# Editing a nanobody against the BRCT domain of Mycobacterium leprae DNA ligase

Target, the DNA ligase BRCT domain: SVLPTCEGLTIVVTGSLAGFSRDDAKEAIVARGGKVAGSVSKKIAYVVVGDLPGYKYDKAVELGVPILNEDGFRLLLEQGPPVQQVVD

Starting nanobody: QVQLVETGGGSVQAGDSLTLSCAASERITALDTAGWYRQVPGKEREPVAALRVRSGRTNYADSVEGRFTISRDNAKNTMYLRMSSLKPEDTAVYYCAAARWDRLGLLEMYWGQGTQVTVSS

Predicted structure:
């Protein structure tokens, strides 16, 4: 088993990741206590963006949902939510 | 920290053109996305135009398609929104926005302070 670094998080993955198939990304999130959603809403903790992410990237920006690239996704899986710059 | 300063707002009549400028404190080529948003008091801020820096791809809100053009001048570190055929419903505060990845792989969003555009009939 792995650490529950995604416990309580609902995550959207969009675009193509170099190191994860769609199923691999879903399995990684679920194994760590998270959920995967297909749509971006204010309830989404993170939108993970690969290549050619389409409208989900734009929606996440509009709604102010935190957005991670693949490196950020790996850190999330390994260490849990990163420190965010809420004071800037 | 990327600082963005909008200029070019003002009062115009319906049918007029206006160009907004956004000066960035860092090179535009270091950004992932640049764009323009607008907000009418009492409503949520909405996207107007976006430019994906690497690909050069642009996206526009349906309400401005064909009338507004986003562009950039990398040498001047400046982004532009050219607005033509302006309508009273385009009245809003317009915000320049930019984004890039930080070292933690999190997208950092930067916003200007906004510039007022008022379109009278």
């Amino acid at each position: 088993s792995v650490l529950p670094t995604c416990e309580g998080l609902t995550i959207v993955v969009t675009g193509s990741l170099a190191g994860f198939s769609r199923d691999d990304a879903k399995e990684a999130i679920v194994a760590r206590g998270g959920k995967v959603a297909g749509s971006v809403s204010k309830k989404i903790a993170y939108v993970v963006v690969g290549d050619l992410p389409g409208y989900k990237y734009d929606k996440a920006v509009e709604l102010g949902v935190p957005i991670l690239n693949e490196d950020g996704f790996r850190l999330l899986l390994e260490q849990g939510p990163p420190v965010q710059q809420v004071v800037d | 920290q990327v600082q963005l300063v909008e200029t070019g707002g003002g009062s115009v009549q319906a049918g007029d053109s206006l160009t907004l400028s956004c000066a960035a404190s860092e090179r535009i080529t270091a950004l992932d996305t640049a764009g323009w948003y607008r907000q009418v008091p009492g409503k949520e801020r909405e996207p107007v135009a976006a430019l994906r820096v690497r690909s050069g791809r642009t996206n526009y809100a349906d309400s401005v398609e064909g009338r507004f053009t986003i562009s950039r001048d990398n040498a001047k570190n400046t982004m532009y929104l050219r607005m033509s055929s302006l309508k009273p419903e385009d009245t809003a505060v317009y915000y320049c926005a930019a984004a890039r990845w930080d070292r933690l792989g999190l997208l950092e969003m930067y916003w200007g302070q906004g510039t007022q555009v008022t379109v009278s009939s």

Residues are numbered sequentially along each chain, without an antibody numbering scheme. The site combines the target's strand residues Val49, Ile67, Leu68 and Asn69 with its helical Tyr57 and Val61. The nanobody's CDR3 loop covers the strand residues and reaches the helix, while CDR1 and CDR2 meet target Tyr57.

All structures and outcomes here are computed, with nothing measured. Each mutant edits the nanobody and is compared with the baseline, the best design so far.

## Mutant 1: position 101

Isoleucine in place of Trp101 is predicted to impair binding severely. The CDR3 tryptophan lies against target Val49, Ile67, Leu68 and Asn69, and the mutant has no reliable docking. Isoleucine is also hydrophobic, so the broad ring may be what matters.

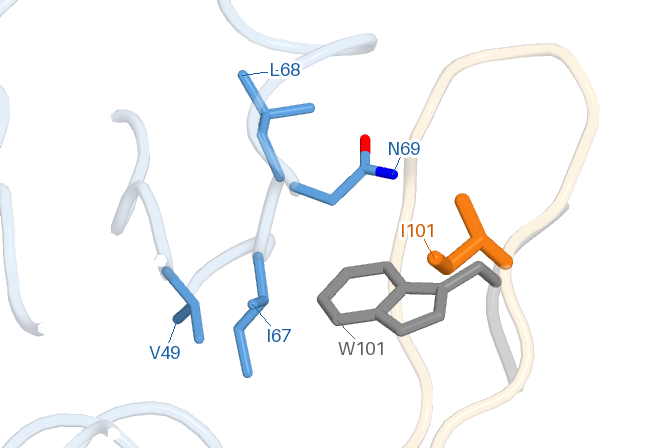
Isoleucine in place of Trp101 near target Val49 and Ile67 to Asn69, with the old side chain gray, the new one orange and the target's residues blue. Only one of the repeated predictions is pictured each time, with dashes for its possible hydrogen bonds; the text goes by what most predictions agree on, which may be fewer bonds.

## Mutant 2: position 105

Proline in place of Gly105 is also predicted to impair binding badly. This CDR3 glycine makes a backbone-to-backbone hydrogen bond with target Asn69, while the mutant cannot be placed with confidence. Proline adds bulk, restricts the backbone and lacks an amide hydrogen, any of which could disturb that pairing.

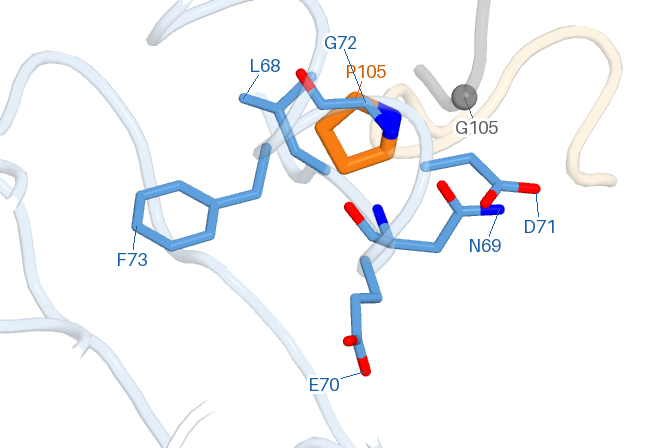
Proline in place of Gly105, laid onto the baseline's pose, near target Leu68 to Phe73.

## Mutant 3: position 107

With valine in place of Leu107, predicted binding is heavily impaired. The CDR3 leucine touches target Tyr57 and Ile67 and hydrogen-bonds to Ile67, backbone to backbone. No dependable complex emerges with valine, which is shorter and may fail to span helix and strand.

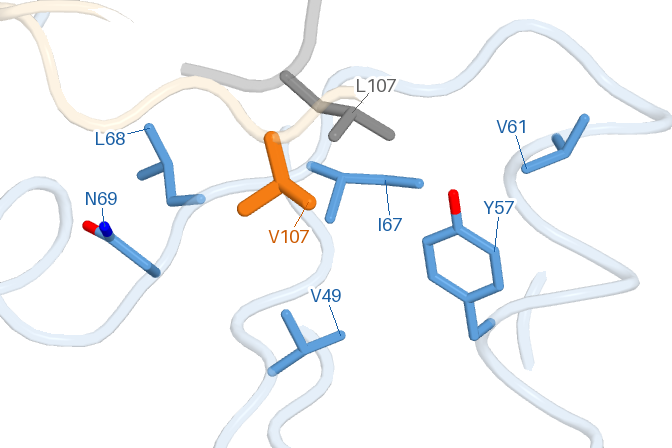
Valine in place of Leu107, with target Tyr57, Val61 and Ile67 among the residues drawn.

## Mutant 4: positions 101 and 108

Glutamine in place of Trp101, with arginine in place of Glu108, is predicted to impair binding sharply. The docking becomes uncertain. Glutamine puts a polar group on the largely hydrophobic patch the ring covered. CDR3's Glu108 has no lasting target contact, but its charge reversal could contribute too.

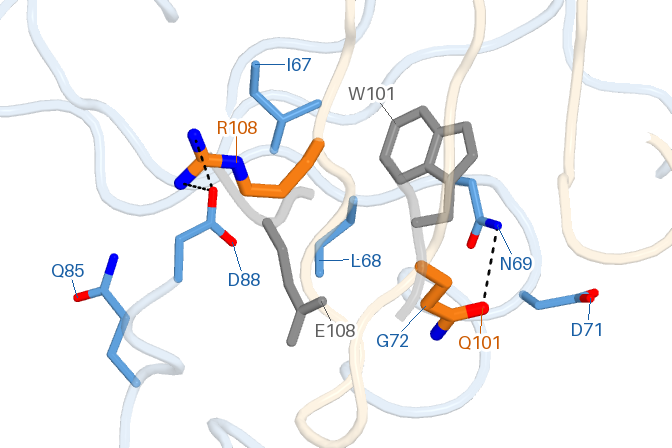
Glutamine in place of Trp101 and arginine in place of Glu108, with target residues including Ile67 to Asn69.

## Mutant 5: position 59

Glycine in place of Asn59 leaves predicted binding about the same. Neither residue at this CDR2 position holds a steady target contact, so there seems little to lose. The baseline keeps asparagine.

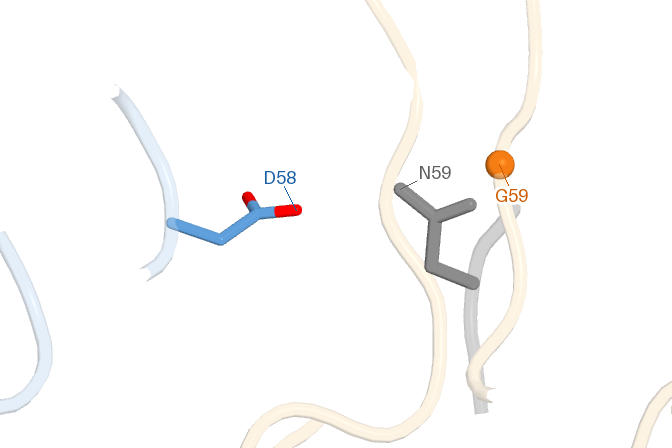
Glycine in place of Asn59, near target Asp58.

## Mutant 6: position 106

Glycine in place of Leu106 is predicted to impair binding greatly. The leucine rests on target Leu68, and without it no convincing pose appears. Glycine removes that hydrophobic contact and may loosen CDR3 between its backbone hydrogen bonds.

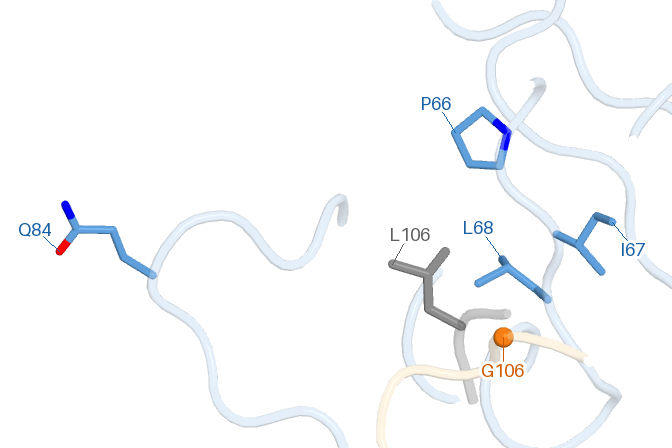
Glycine in place of Leu106, near target Pro66, Ile67, Leu68 and Gln84.

## Mutant 7: positions 105 and 107

Together, proline in place of Gly105 and isoleucine in place of Leu107 are predicted to impair binding severely. Both positions normally pair with the target backbone, at Asn69 and Ile67 respectively, and the mutant finds no clear placement. Proline alone is already damaging, so isoleucine's effect is unknown.

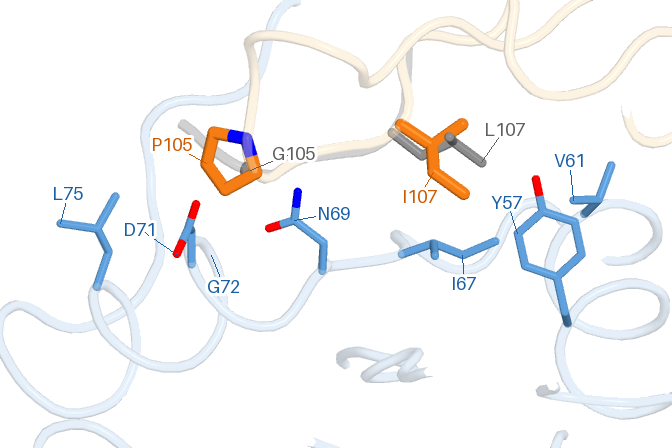
Proline in place of Gly105 and isoleucine in place of Leu107, laid onto the baseline's pose, near target Tyr57, Ile67 and Asn69.

## Mutant 8: positions 57 and 105

Lysine in place of Arg57, with serine in place of Gly105, brings a large predicted impairment of binding. No trustworthy pose remains. The CDR2 arginine only grazes target Leu52 and lysine keeps its charge, so suspicion falls on serine, at the backbone link to target Asn69.

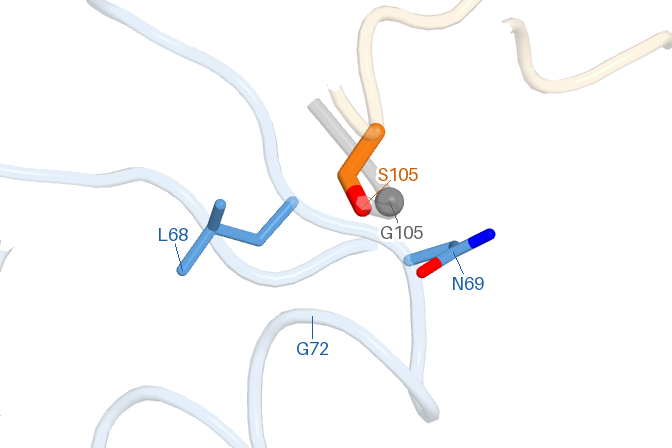
Serine in place of Gly105, near target Leu68, Asn69 and Gly72.

## Mutant 9: position 101

Serine in place of Trp101 is predicted to impair binding. Its placement is unreliable, and such a small polar side chain probably cannot cover target Val49, Ile67 and Leu68 as the ring does. The contacts do not explain why it costs less than isoleucine.

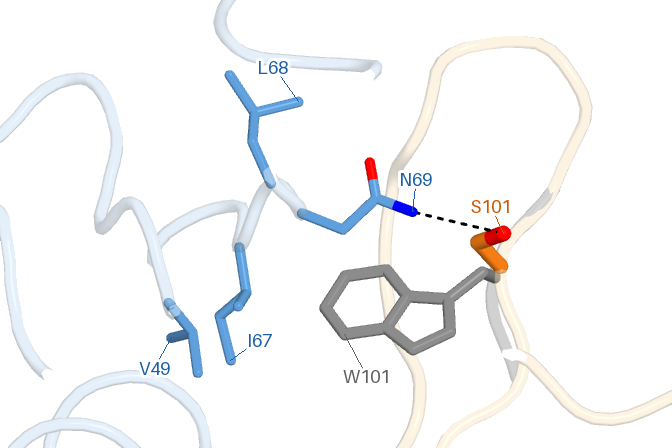
Serine in place of Trp101, near target Val49 and Ile67 to Asn69.

## Mutant 10: position 105

On its own, serine in place of Gly105 is predicted to impair binding badly, enough to account for mutant 8. The docking is again uncertain. Serine could still hydrogen-bond to target Asn69 through its backbone, so the loop may need glycine's small size or unusual backbone angles.

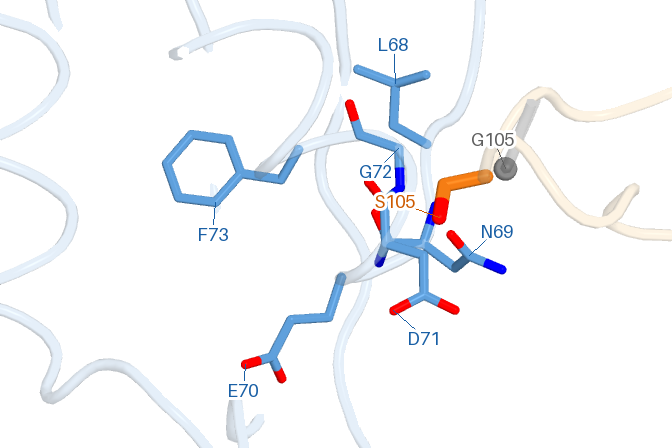
Serine in place of Gly105, laid onto the baseline's pose, near target Leu68 to Phe73.

## Mutant 11: positions 52 and 101

Phenylalanine in place of both Arg52 and Trp101 is predicted to improve binding, and this mutant becomes the baseline. In CDR2, Arg52 touches just target Tyr57, whereas Phe52 also reaches Asp58 and Val61. Phe101 keeps target Ile67, Leu68 and Asn69 but loses Val49.

Nanobody Arg57 gains a salt bridge with target Asp58 and a hydrogen bond to the backbone of target Pro53. Meanwhile, nanobody Leu107 and Met109 lose contact with target Tyr57 and Val61, respectively. Aromatic rings plausibly suit both patches, but neither edit can be credited alone.

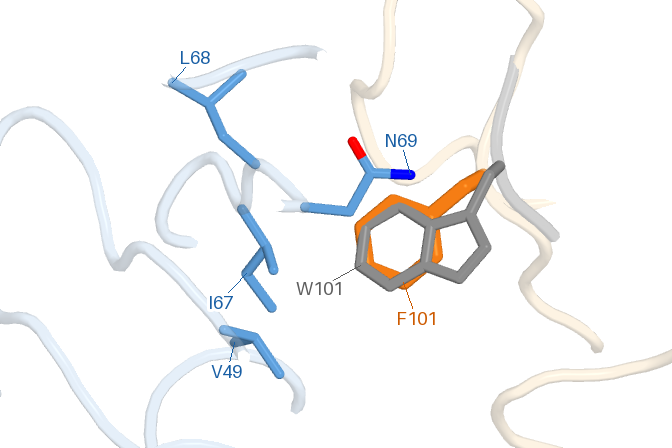
Phenylalanine in place of Trp101, near target Val49 and Ile67 to Asn69.

## Mutant 12: positions 105 and 107

Glutamate in place of Gly105, plus phenylalanine in place of Leu107, is predicted to impair binding heavily. The baseline's backbone bonds to target Asn69 and Ile67 give way to an unresolved docking. Either larger side chain could crowd the pairing, and glutamate also brings negative charge near target Glu70 and Asp71.

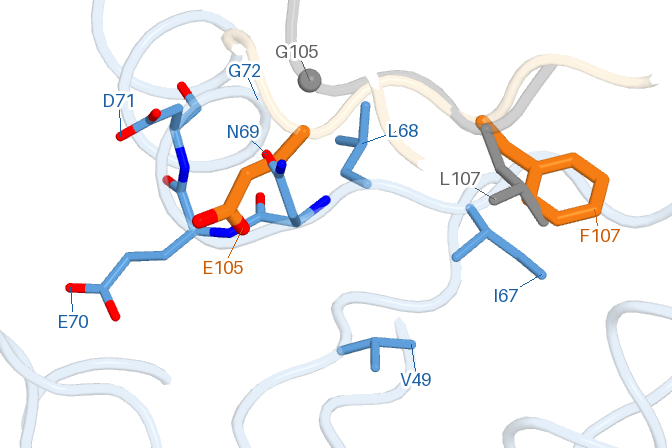
Glutamate in place of Gly105 and phenylalanine in place of Leu107, laid onto the baseline's pose, near target Val49 and Ile67 to Gly72.

## Mutant 13: positions 28 and 103

Predicted binding is essentially unchanged with threonine in place of Ile28 and serine in place of Arg103. Neither position, in CDR1 and CDR3 respectively, steadily touches the target before or after. Nanobody Arg54 gains a hydrogen bond to the backbone of target Gly50, without evident benefit, and the edits are not kept.

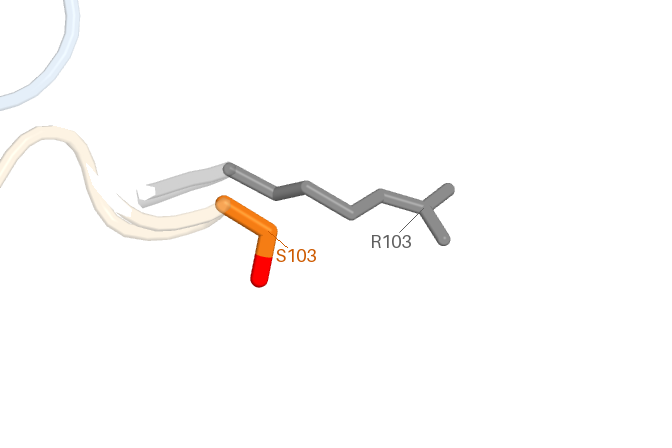
Serine in place of Arg103, with no target residue close enough to draw.

## Mutant 14: positions 59 and 105

Threonine in place of Asn59, alongside serine in place of Gly105, is predicted to impair binding. In this baseline Asn59 hydrogen-bonds to target Glu62, a contact threonine loses. Ser105 keeps the backbone bond to target Asn69, but the pose shifts.

Nanobody Phe52 leaves target Tyr57 and Asp58, and nanobody Arg57 releases target Pro53. Framework Tyr37 and Pro47 now meet target Asp58, while framework Glu44 approaches the like-charged target Glu62. Either edit could drive this poorer arrangement.

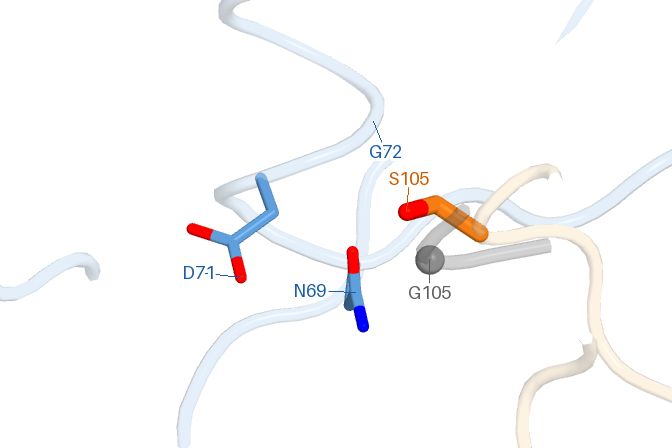
Serine in place of Gly105, near target Asn69, Asp71 and Gly72.

## Mutant 15: positions 52 and 105

Lysine in place of Phe52, with arginine in place of Gly105, is predicted to impair binding sharply. No credible pose results. Lysine removes the ring lying on target Tyr57, Asp58 and Val61, and arginine adds bulk at the link to target Asn69. Their effects cannot be separated.

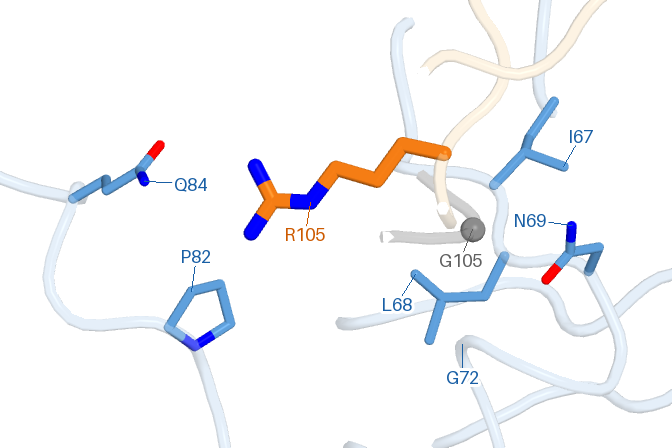
Arginine in place of Gly105, with target Ile67 to Asn69 and Gly72 among the residues drawn.

## Mutant 16: position 57

Alanine in place of Arg57 is predicted to improve binding, and it is carried into the baseline. The arginine forms a salt bridge with target Asp58 and hydrogen-bonds to the backbone of target Pro53 and Gly54. Alanine merely brushes target Leu52.

The pose shifts: nanobody Thr33 settles against target Tyr57 and framework Tyr37 against target Val61. However, nanobody Phe52 loses target Asp58, and framework Glu44 nears target Glu62. Perhaps the long arginine was holding the nanobody in a less favorable orientation, at a cost its polar bonds did not repay.

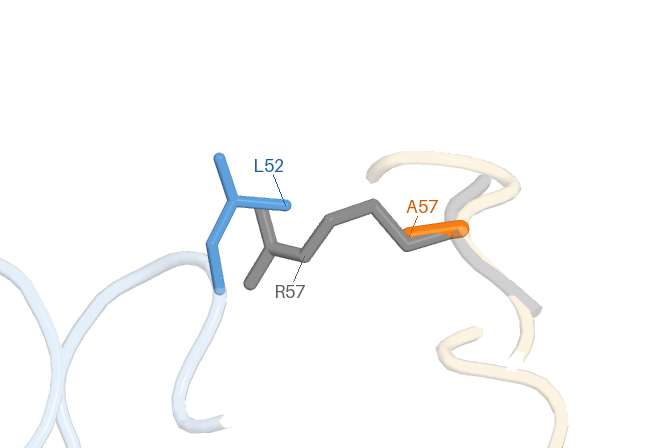
Alanine in place of Arg57 near target Leu52, with the old nanobody laid onto the new pose.

## Mutant 17: positions 104 and 105

Aspartate in place of Leu104 and tryptophan in place of Gly105 are jointly predicted to impair binding severely. The docking is left in doubt. CDR3's Leu104 lightly touches target Gly72, Leu75 and Pro82, a nonpolar setting that may not suit aspartate. Tryptophan could also crowd the bond to target Asn69.

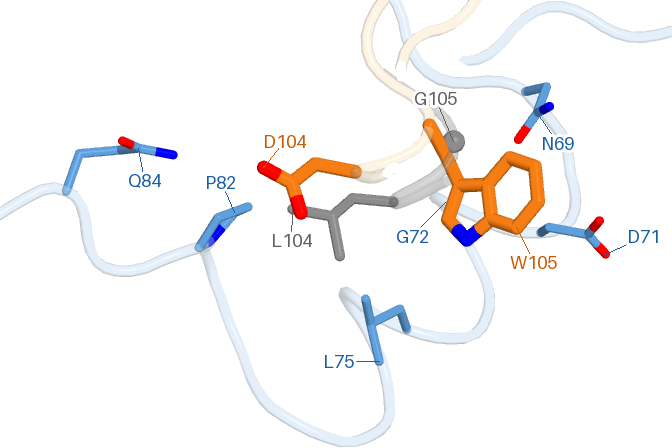
Aspartate in place of Leu104 and tryptophan in place of Gly105, with target residues including Asn69, Gly72, Leu75 and Pro82.

## Mutant 18: positions 33 and 108

Serine in place of Thr33, with leucine in place of Glu108, is predicted to impair binding. In CDR1, serine keeps threonine's hydrogen bond and packing with target Tyr57. Position 108 has no steady target contact either way, so the contacts leave this loss unexplained.

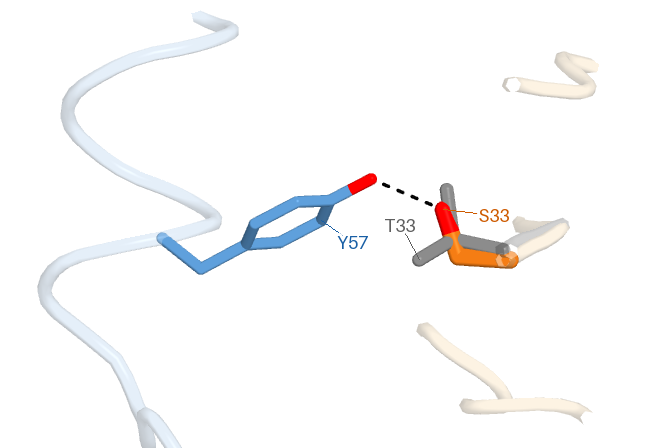
Serine in place of Thr33, beside target Tyr57.

## Mutant 19: positions 30 and 108

Predicted binding is also impaired by serine in place of Ala30 in CDR1, paired with leucine in place of Glu108. Neither position engages the target steadily, before or after. The edit shared with mutant 18 suggests Glu108 helps indirectly, perhaps by supporting CDR3, but it is never tested alone.

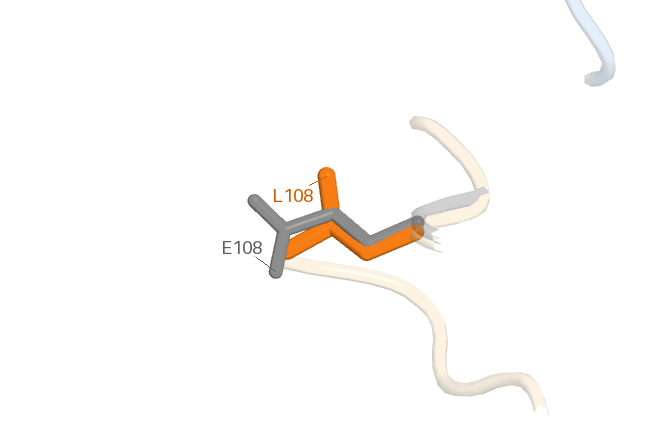
Leucine in place of Glu108, with no target residue near enough to show.

## The final design

Mutant 16 is the best overall: QVQLVETGGGSVQAGDSLTLSCAASERITALDTAGWYRQVPGKEREPVAALFVRSGATNYADSVEGRFTISRDNAKNTMYLRMSSLKPEDTAVYYCAAARFDRLGLLEMYWGQGTQVTVSS

It carries phenylalanine in place of Arg52 and Trp101, and alanine in place of Arg57. Its predicted binding is greatly improved over the start, with moderate confidence in the modelled interface.

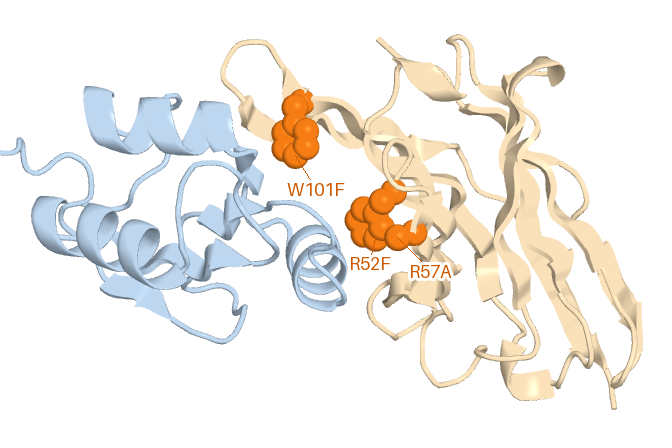
The whole final complex, with the target pale blue, the nanobody pale orange and the side chains that differ from the start as orange spheres.

## What this target wants from a binder

Along the target's strand, the predictions favor an aromatic ring at nanobody position 101, covering target Val49 and Ile67 to Asn69. They also favor Gly105, Leu106 and Leu107, which pair with the backbone of target Asn69 and Ile67 and supply hydrophobic contact with target Leu68, Ile67 and Tyr57.

Around the helix, they favor a small residue at nanobody position 57, and Phe52, though its benefit is seen only together with Phe101. In the final model, nanobody Thr33 and Phe52 meet target Tyr57, and nanobody Asn59 hydrogen-bonds to target Gly54 and Asp58. Nanobody Tyr37, Met109 and Trp111 gather on target Val61, although none is tested by an edit.

The predictions argue against replacing Gly105, shortening Leu106 or Leu107, or losing the ring at 101, and more tentatively against leucine at 108. They also caution against keeping a salt bridge for its own sake, since the best design gives one up.